The target is a barstar family protein from Vibrio, possibly a single domain of it.

Target sequence: MRIDLIMIENENQLHELMANCFGFPDFYGKNWDAFWDCLCDPGLRNSDLPQVIEFVGSSHLKSTLPESFESLKGCFDGLSREFPNIGTRVDWN

The binder is a nanobody (VHH) with this starting sequence: QLQLVESGGGLVQAGGSMRLSCAASRNIANFISGWHRQAPGKQRELVAKIDGTDTVYADSVKGRFTISRDNTKNTVYLQMNSLKVEDTAVYYCAAFSLRTGQLYWGQGTQVTVSS

In silico complex, binder last:
Amino acid sequence: MRIDLIMIENENQLHELMANCFGFPDFYGKNWDAFWDCLCDPGLRNSDLPQVIEFVGSSHLKSTLPESFESLKGCFDGLSREFPNIGTRVDWN
Amino acid sequence: QLQLVESGGGLVQAGGSMRLSCAASRNIANFISGWHRQAPGKQRELVAKIDGTDTVYADSVKGRFTISRDNTKNTVYLQMNSLKVEDTAVYYCAAFSLRTGQLYWGQGTQVTVSS
Repeated sequence: MRIDLIMIENENQLHELMANCFGFPDFYGKNWDAFWDCLCDPGLRNSDLPQVIEFVGSSHLKSTLPESFESLKGCFDGLSREFPNIGTRVDWN
Repeated sequence: QLQLVESGGGLVQAGGSMRLSCAASRNIANFISGWHRQAPGKQRELVAKIDGTDTVYADSVKGRFTISRDNTKNTVYLQMNSLKVEDTAVYYCAAFSLRTGQLYWGQGTQVTVSS
């Protein structure tokens, strides 16, 4: 799954994009704790995570929303560490 | 699928003006629309984008360039005033869906600013 970040300017758009790409529920709270819960619990998602996620435009997100980038990356790094059986690989381009 | 076609590029003298148009193959009211540019040997960079009434500009073009959109014509515009030689680039139209995560590009139009 390719996810382009170059058009994102605020954290609300980033959370909306994540929820739509990963099938988060309509009650998604648009915060990083809620993101982590939805990421780790297949019962909260309408779809399985893809085997490969390619984020394109990471430097734009780092520059525009550095704290949001750290949180997003930290959640995926934590997913790989805490739940290696999920087997999702994330590329930051 | 969404197709984007740029037009209006060409040769212009420094200090001049030019208007780019981007025609979309369908309604783009729910898209974030934008213009990017790529000068020779450089990476593609944001010029301007529009989401509803909200606009964002690169610092290098603020006060000189204006993005606008006509949803009845499925067209995005870039008005470029007070052009500089450093504005010389291929200009690409972009449209992005927060609903699908898909980013669409046009083929680009050359803008050349001569001194």

The target's site spans a strand (Arg2 to Asp4), a loop (Ile6 to Asn10) and a helical face (Asn12, Gln13, Glu16, Leu17, Asn20 and Cys21). Numbering runs sequentially along each chain and follows no antibody scheme. All structures and binding effects here are computed, and none has been measured in an experiment.

## Design 1: Arg99 to Lys

The binder's Arg99, in CDR3, only grazes target Asn20 and is mutated to Lys. The result is a better predicted binder and becomes the best design so far. Lys99 keeps both the positive charge and the faint contact, so the contacts do not explain the gain.

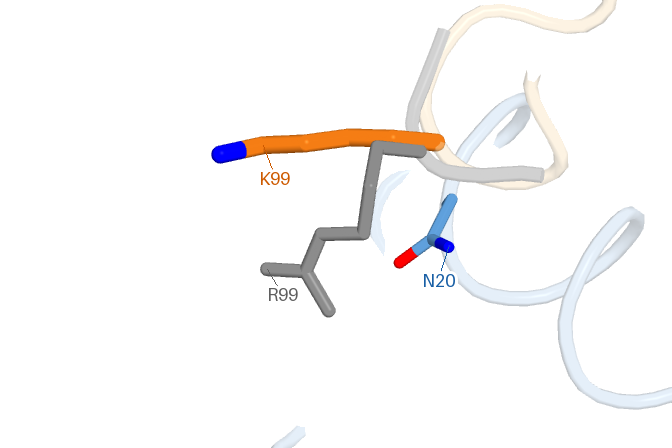
Arg99 to Lys beside target Asn20, with the old side chain gray, the new one orange and target residues blue. Each close-up shows one of several predicted models, with close polar atoms joined by dashes; the text counts only contacts that most of the models share.

## Design 2: Leu103 to Lys

Leu103 in CDR3 rests against target Asp4 and Ile6. With Lys in its place, predicted affinity is far lower, and Leu stays. No reliable binding pose emerges. Although Lys could in principle pair with target Asp4, a long, charged side chain may fit this spot poorly.

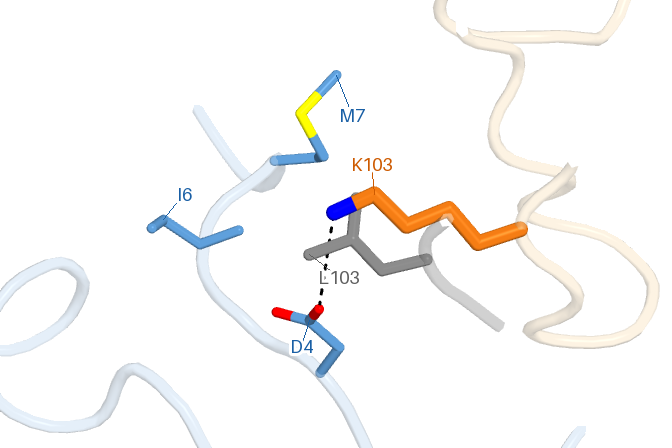
Leu103 to Lys, with target Asp4, Ile6 and Met7.

## Design 3: Ser97 to Thr

Ser97 in CDR3, in marginal contact with target Leu17, becomes Thr. The mutation is predicted to be harmless but brings no clear gain, so it is not kept. Thr97 makes no consistent contact with the target, which suggests that its extra methyl group has nothing to engage.

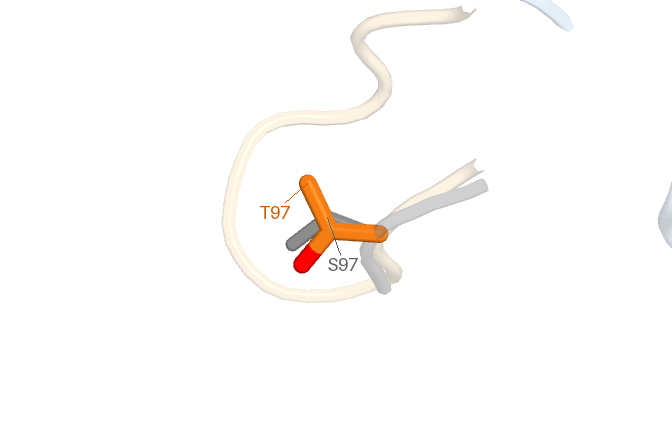
Ser97 to Thr, with no target residue close enough to be drawn.

## Design 4: Lys49 to Asn

Lys49 in CDR2 lies against target Met7 and Glu9 and hydrogen bonds to the backbone of Ile6. Mutating it to Asn gives a far better predicted binder, now the best design so far.

Asn49 keeps the contact with target Met7 and hydrogen bonds to Glu9. Elsewhere, binder His36 and Ala94 reach target Met7, and binder Ile32 meets target Gln13. The shorter, neutral side chain probably lets the surfaces settle closer together.

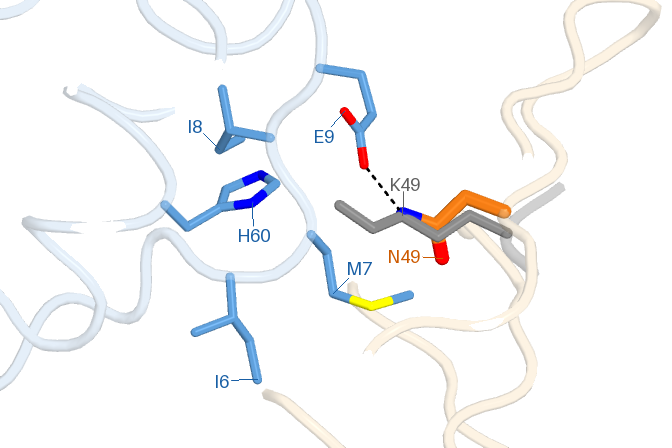
Lys49 to Asn, with target Ile6, Met7, Ile8, Glu9 and His60.

## Design 5: Asp51 to Tyr

Tyr replaces Asp51 of CDR2, which hydrogen bonds to target Gln13. The predicted effect is strongly negative, and Asp is retained. Tyr51 leans on target Gln13 and hydrogen bonds to Glu16 instead. The new bond apparently cannot make up for putting a bulky ring where a small polar group sat.

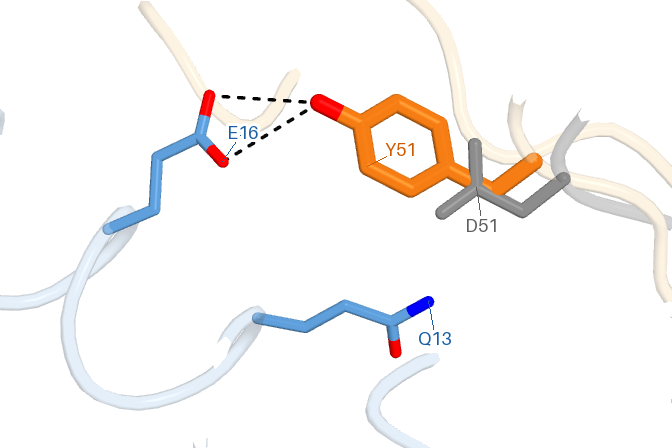
Asp51 to Tyr, near target Gln13 and Glu16.

## Design 6: Ala94 to Asp

Ala94, at the base of CDR3, touches target Met7 and is changed to Asp. This is predicted to be very harmful and is dropped. Asp94 still touches Met7, but binder His36 no longer does, and binder Asn49 loses its hydrogen bond to target Glu9. Burying a charge against a nonpolar methionine is the likely cost.

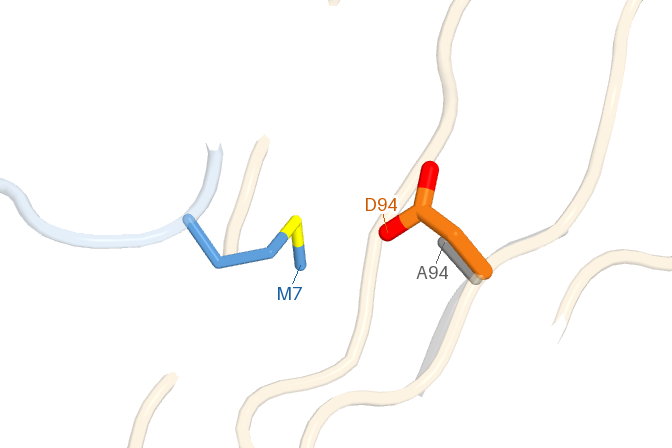
Ala94 to Asp, next to target Met7.

## Design 7: Phe96 to Tyr

Phe96 in CDR3 sits against target Asp4, Met7 and Leu17, and mutation to Tyr adds a hydroxyl to its ring. Predicted affinity is much lower, so Tyr is set aside. Tyr96 keeps those contacts, reaches target Ile8 and hydrogen bonds to the backbone of Asp4. Despite these additions, the largely nonpolar recess may be ill suited to a longer, more polar ring.

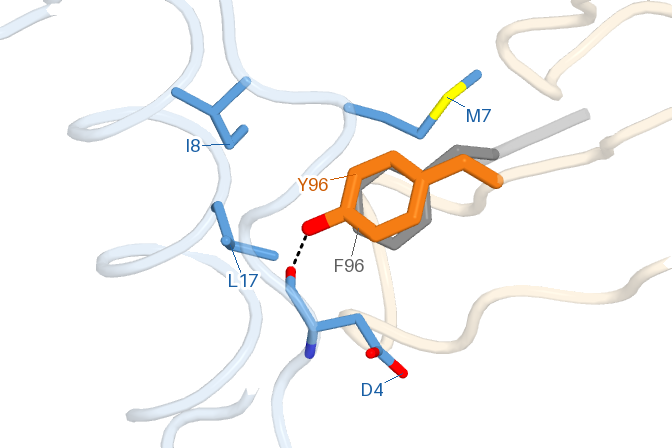
Phe96 to Tyr, among target Asp4, Met7, Ile8 and Leu17.

## Design 8: Leu98 to Trp

Leu98 in CDR3 lies along target Gln13, Glu16 and Leu17, and its backbone hydrogen bonds to Asn20. Substituting Trp makes a far poorer predicted binder, and Leu remains. The nanobody can no longer be placed on the target with confidence. Plausibly, the indole is too large to lie against the helix.

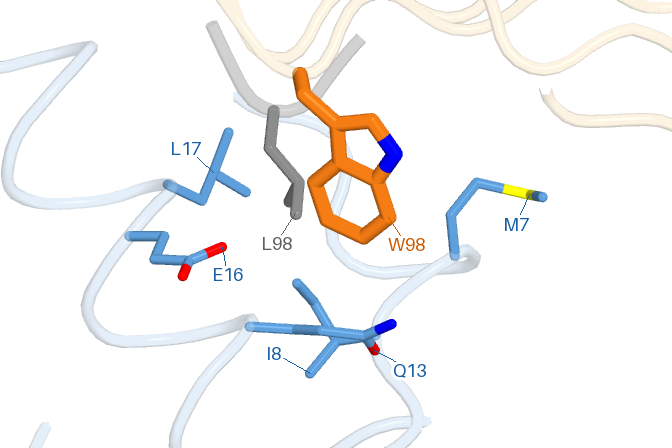
Leu98 to Trp, with target Met7, Ile8, Gln13, Glu16 and Leu17.

## Design 9: Asp51 to Leu

Binder Asp51, still hydrogen bonded to target Gln13, now becomes Leu. The predicted effect is negative, and the mutation is not carried forward.

Leu51 touches target Gln13 and Glu16 in a shifted pose. Binder Leu46 meets target Glu9, and binder Asp54 hydrogen bonds to target Asn10 and Asn12. However, binder Asn49 and Ala94 leave target Met7, and Asn49 loses its bond to Glu9. Like the Tyr result, this suggests that a small polar residue at position 51 helps seat the binder.

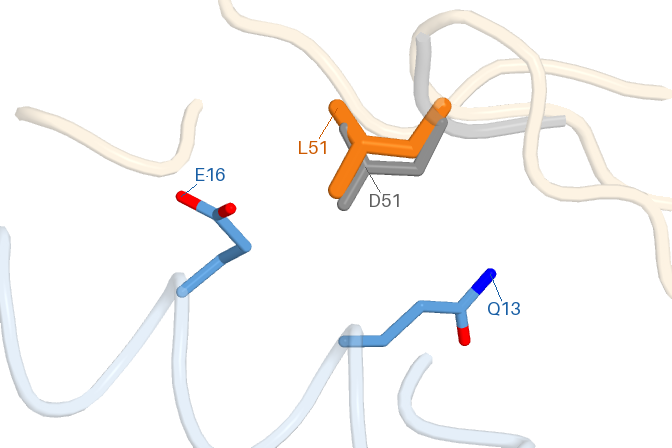
Asp51 to Leu near target Gln13 and Glu16, with the old binder laid onto the new pose.

## Design 10: Phe96 to Leu

Leu takes the place of binder Phe96, whose ring contacts target Asp4, Met7 and Leu17. Predicted affinity is higher, making this the best design so far.

Leu96 fits against target Asp4, Met7 and Ile8. Binder Ile32 also reaches Ile8, and binder Gly101 forms a backbone-to-backbone hydrogen bond with target Asp4, although binder His36 loses Met7. Taken with the Tyr result, this suggests that a smaller nonpolar side chain lets CDR3 draw nearer to the target's strand.

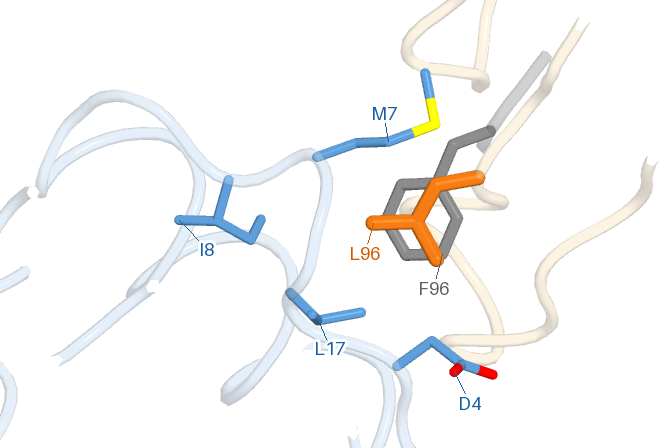
Phe96 to Leu, among target Asp4, Met7, Ile8 and Leu17.

## Design 11: Asn49 to Lys

Binder Asn49, which touches target Met7 and hydrogen bonds to Glu9, reverts to Lys. The reversion is predicted to be strongly harmful, so Asn stays. Lys49 contacts both residues, forms a salt bridge with Glu9 and hydrogen bonds to the target backbone at Ile6 and Met7. These attractive contacts do not explain the loss. As Design 4 also suggests, accommodating a long, charged side chain here may cost more than its bonds return.

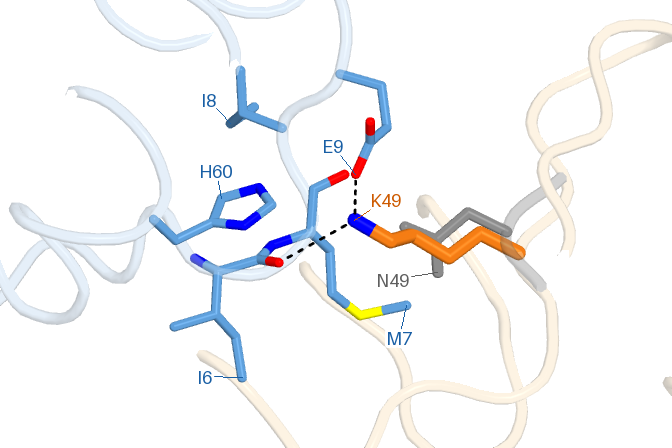
Asn49 to Lys, with target Ile6, Met7, Ile8, Glu9 and His60.

## Design 12: Ser33 to Ala

Ser33 in CDR1 just brushes target Met7 and is trimmed to Ala. Predicted affinity is about the same, and Ser is kept. Ala33 makes the same light contact, while binder Ile32 loses target Ile8. Neither the hydroxyl nor that Ile8 contact seems to matter much.

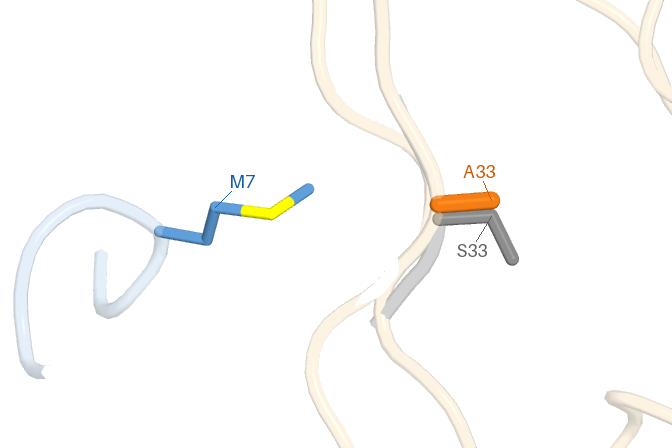
Ser33 to Ala, near target Met7.

## Design 13: Leu103 to Thr

Binder Leu103, now lying against target Asp4, Ile6 and Met7, is mutated to Thr. The predicted effect is positive, and this becomes the best design so far.

Thr103 touches target Asp4 and hydrogen bonds to it. Binder Asn49 trades its bond with target Glu9 for bonds to Gln13 and the Met7 backbone, and binder Leu46 meets Glu9. Binder Asp51 loses its bond to target Gln13, and binder Ile32 leaves target Ile8. A short hydroxyl side chain may suit Asp4 better than Leu or Lys does, though the wider rearrangement could also contribute.

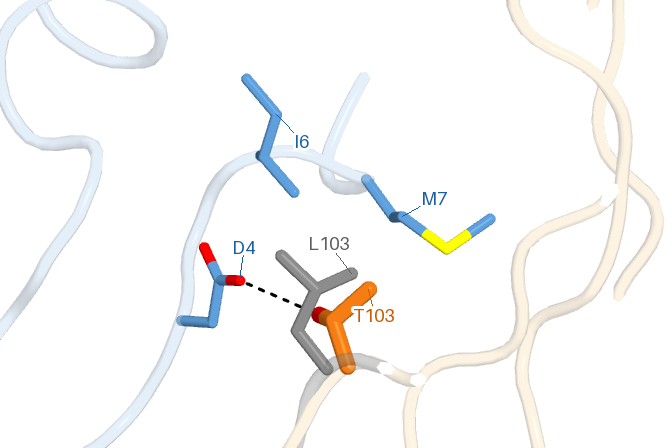
Leu103 to Thr, with target Asp4, Ile6 and Met7.

## Design 14: Ser97 to Phe

Binder Ser97, which only skims target Leu17, is enlarged to Phe. The predicted effect is roughly neutral, so Ser stays. The ring also makes only marginal contact with Leu17. Together with the Thr result, this suggests that the side chain points mostly away from the interface.

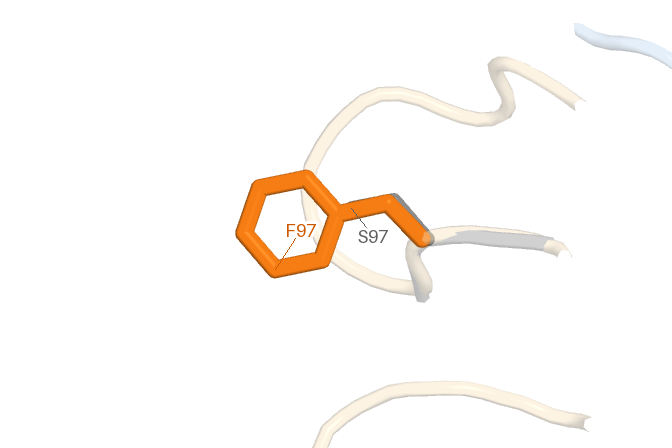
Ser97 to Phe, with no target residue near enough to be shown.

## Design 15: Gly101 to Arg

Gly101 in CDR3, whose backbone hydrogen bonds to that of target Asp4, becomes Arg. The design is a much poorer predicted binder and is discarded.

Arg101 reaches target Met1, Ile3 and Cys21 and hydrogen bonds to the Arg2 backbone, while binder Asp54 gains a bond to target Asn10. But the backbone bond to target Asp4 is gone, and binder Thr103 no longer nestles against that residue. Glycine's small size and flexibility probably allow this close approach to the strand.

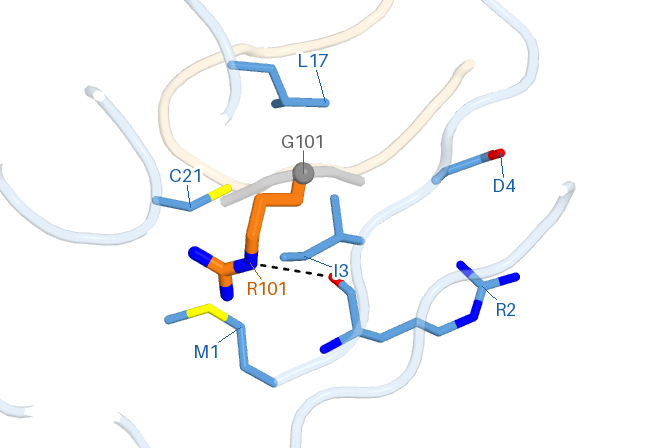
Gly101 to Arg, with target Met1, Arg2, Ile3, Asp4, Leu17 and Cys21.

## Design 16: Ile32 to Tyr

Ile32 in CDR1 rests on target Gln13 and is replaced by Tyr. Predicted affinity is far lower, and Ile is retained. Tyr32 contacts target Ile8 and Gln13 and hydrogen bonds to Glu16 and the Gln13 backbone, but binder Leu98 loses its contact with Glu16. The ring may crowd CDR3 away from the helix.

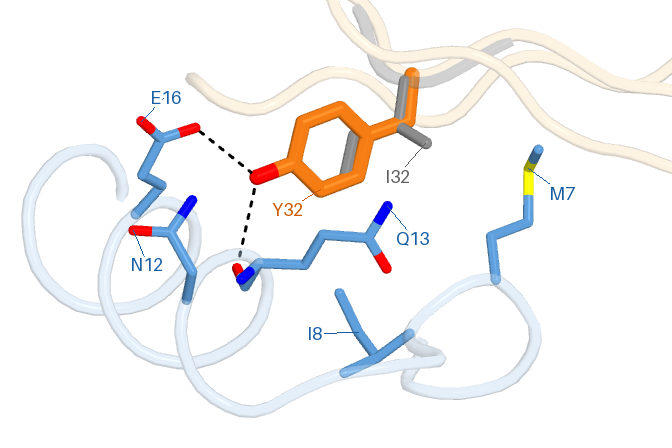
Ile32 to Tyr, with target Met7, Ile8, Asn12, Gln13 and Glu16.

## The final design

The best design overall is Design 13, a far better predicted binder than the start, with a confidently modelled interface. It carries Lys49 to Asn, Phe96 to Leu, Arg99 to Lys and Leu103 to Thr.

Final sequence: QLQLVESGGGLVQAGGSMRLSCAASRNIANFISGWHRQAPGKQRELVANIDGTDTVYADSVKGRFTISRDNTKNTVYLQMNSLKVEDTAVYYCAALSLKTGQTYWGQGTQVTVSS

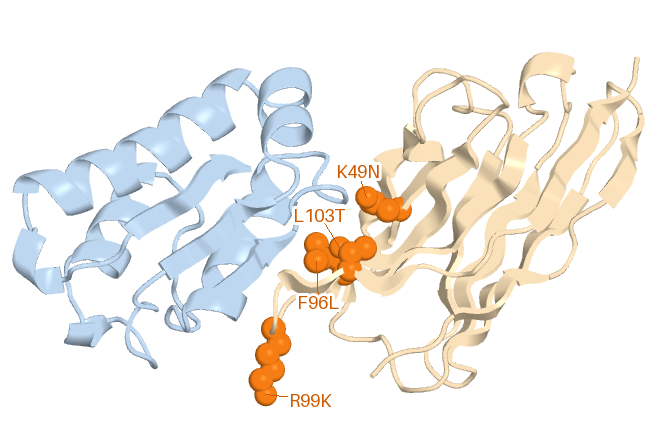
The whole final complex, with the target pale blue, the binder pale orange and the side chains that differ from the start as orange spheres.

## What this target wants

The predictions favor compact nonpolar side chains at the center of the interface: binder Ala94 on target Met7, Leu96 on target Met7 and Leu17, Leu98 along target Glu16, Leu17 and Asn20, and Ile32 on target Gln13. Binder Leu46 and Val56 add contact with target Glu9.

Around this center, they favor small residues that form hydrogen bonds. Binder Gly101 and Thr103 engage target Asp4, and binder Asn49 links target Gln13 and the Met7 backbone. Asp is preferred to Leu or Tyr at binder position 51, even though it ends up near the like-charged target Glu16. Binder positions 33 and 97 tolerate the mutations tried, and Lys is preferred to Arg at 99 for no evident structural reason.

The predictions argue against aromatic bulk at binder positions 32, 51, 96 and 98, long positive side chains at 49, 101 and 103, and a negative charge at 94. Several such mutations add hydrogen bonds or even a salt bridge yet lower predicted affinity, so a close fit appears to matter more here than extra contacts.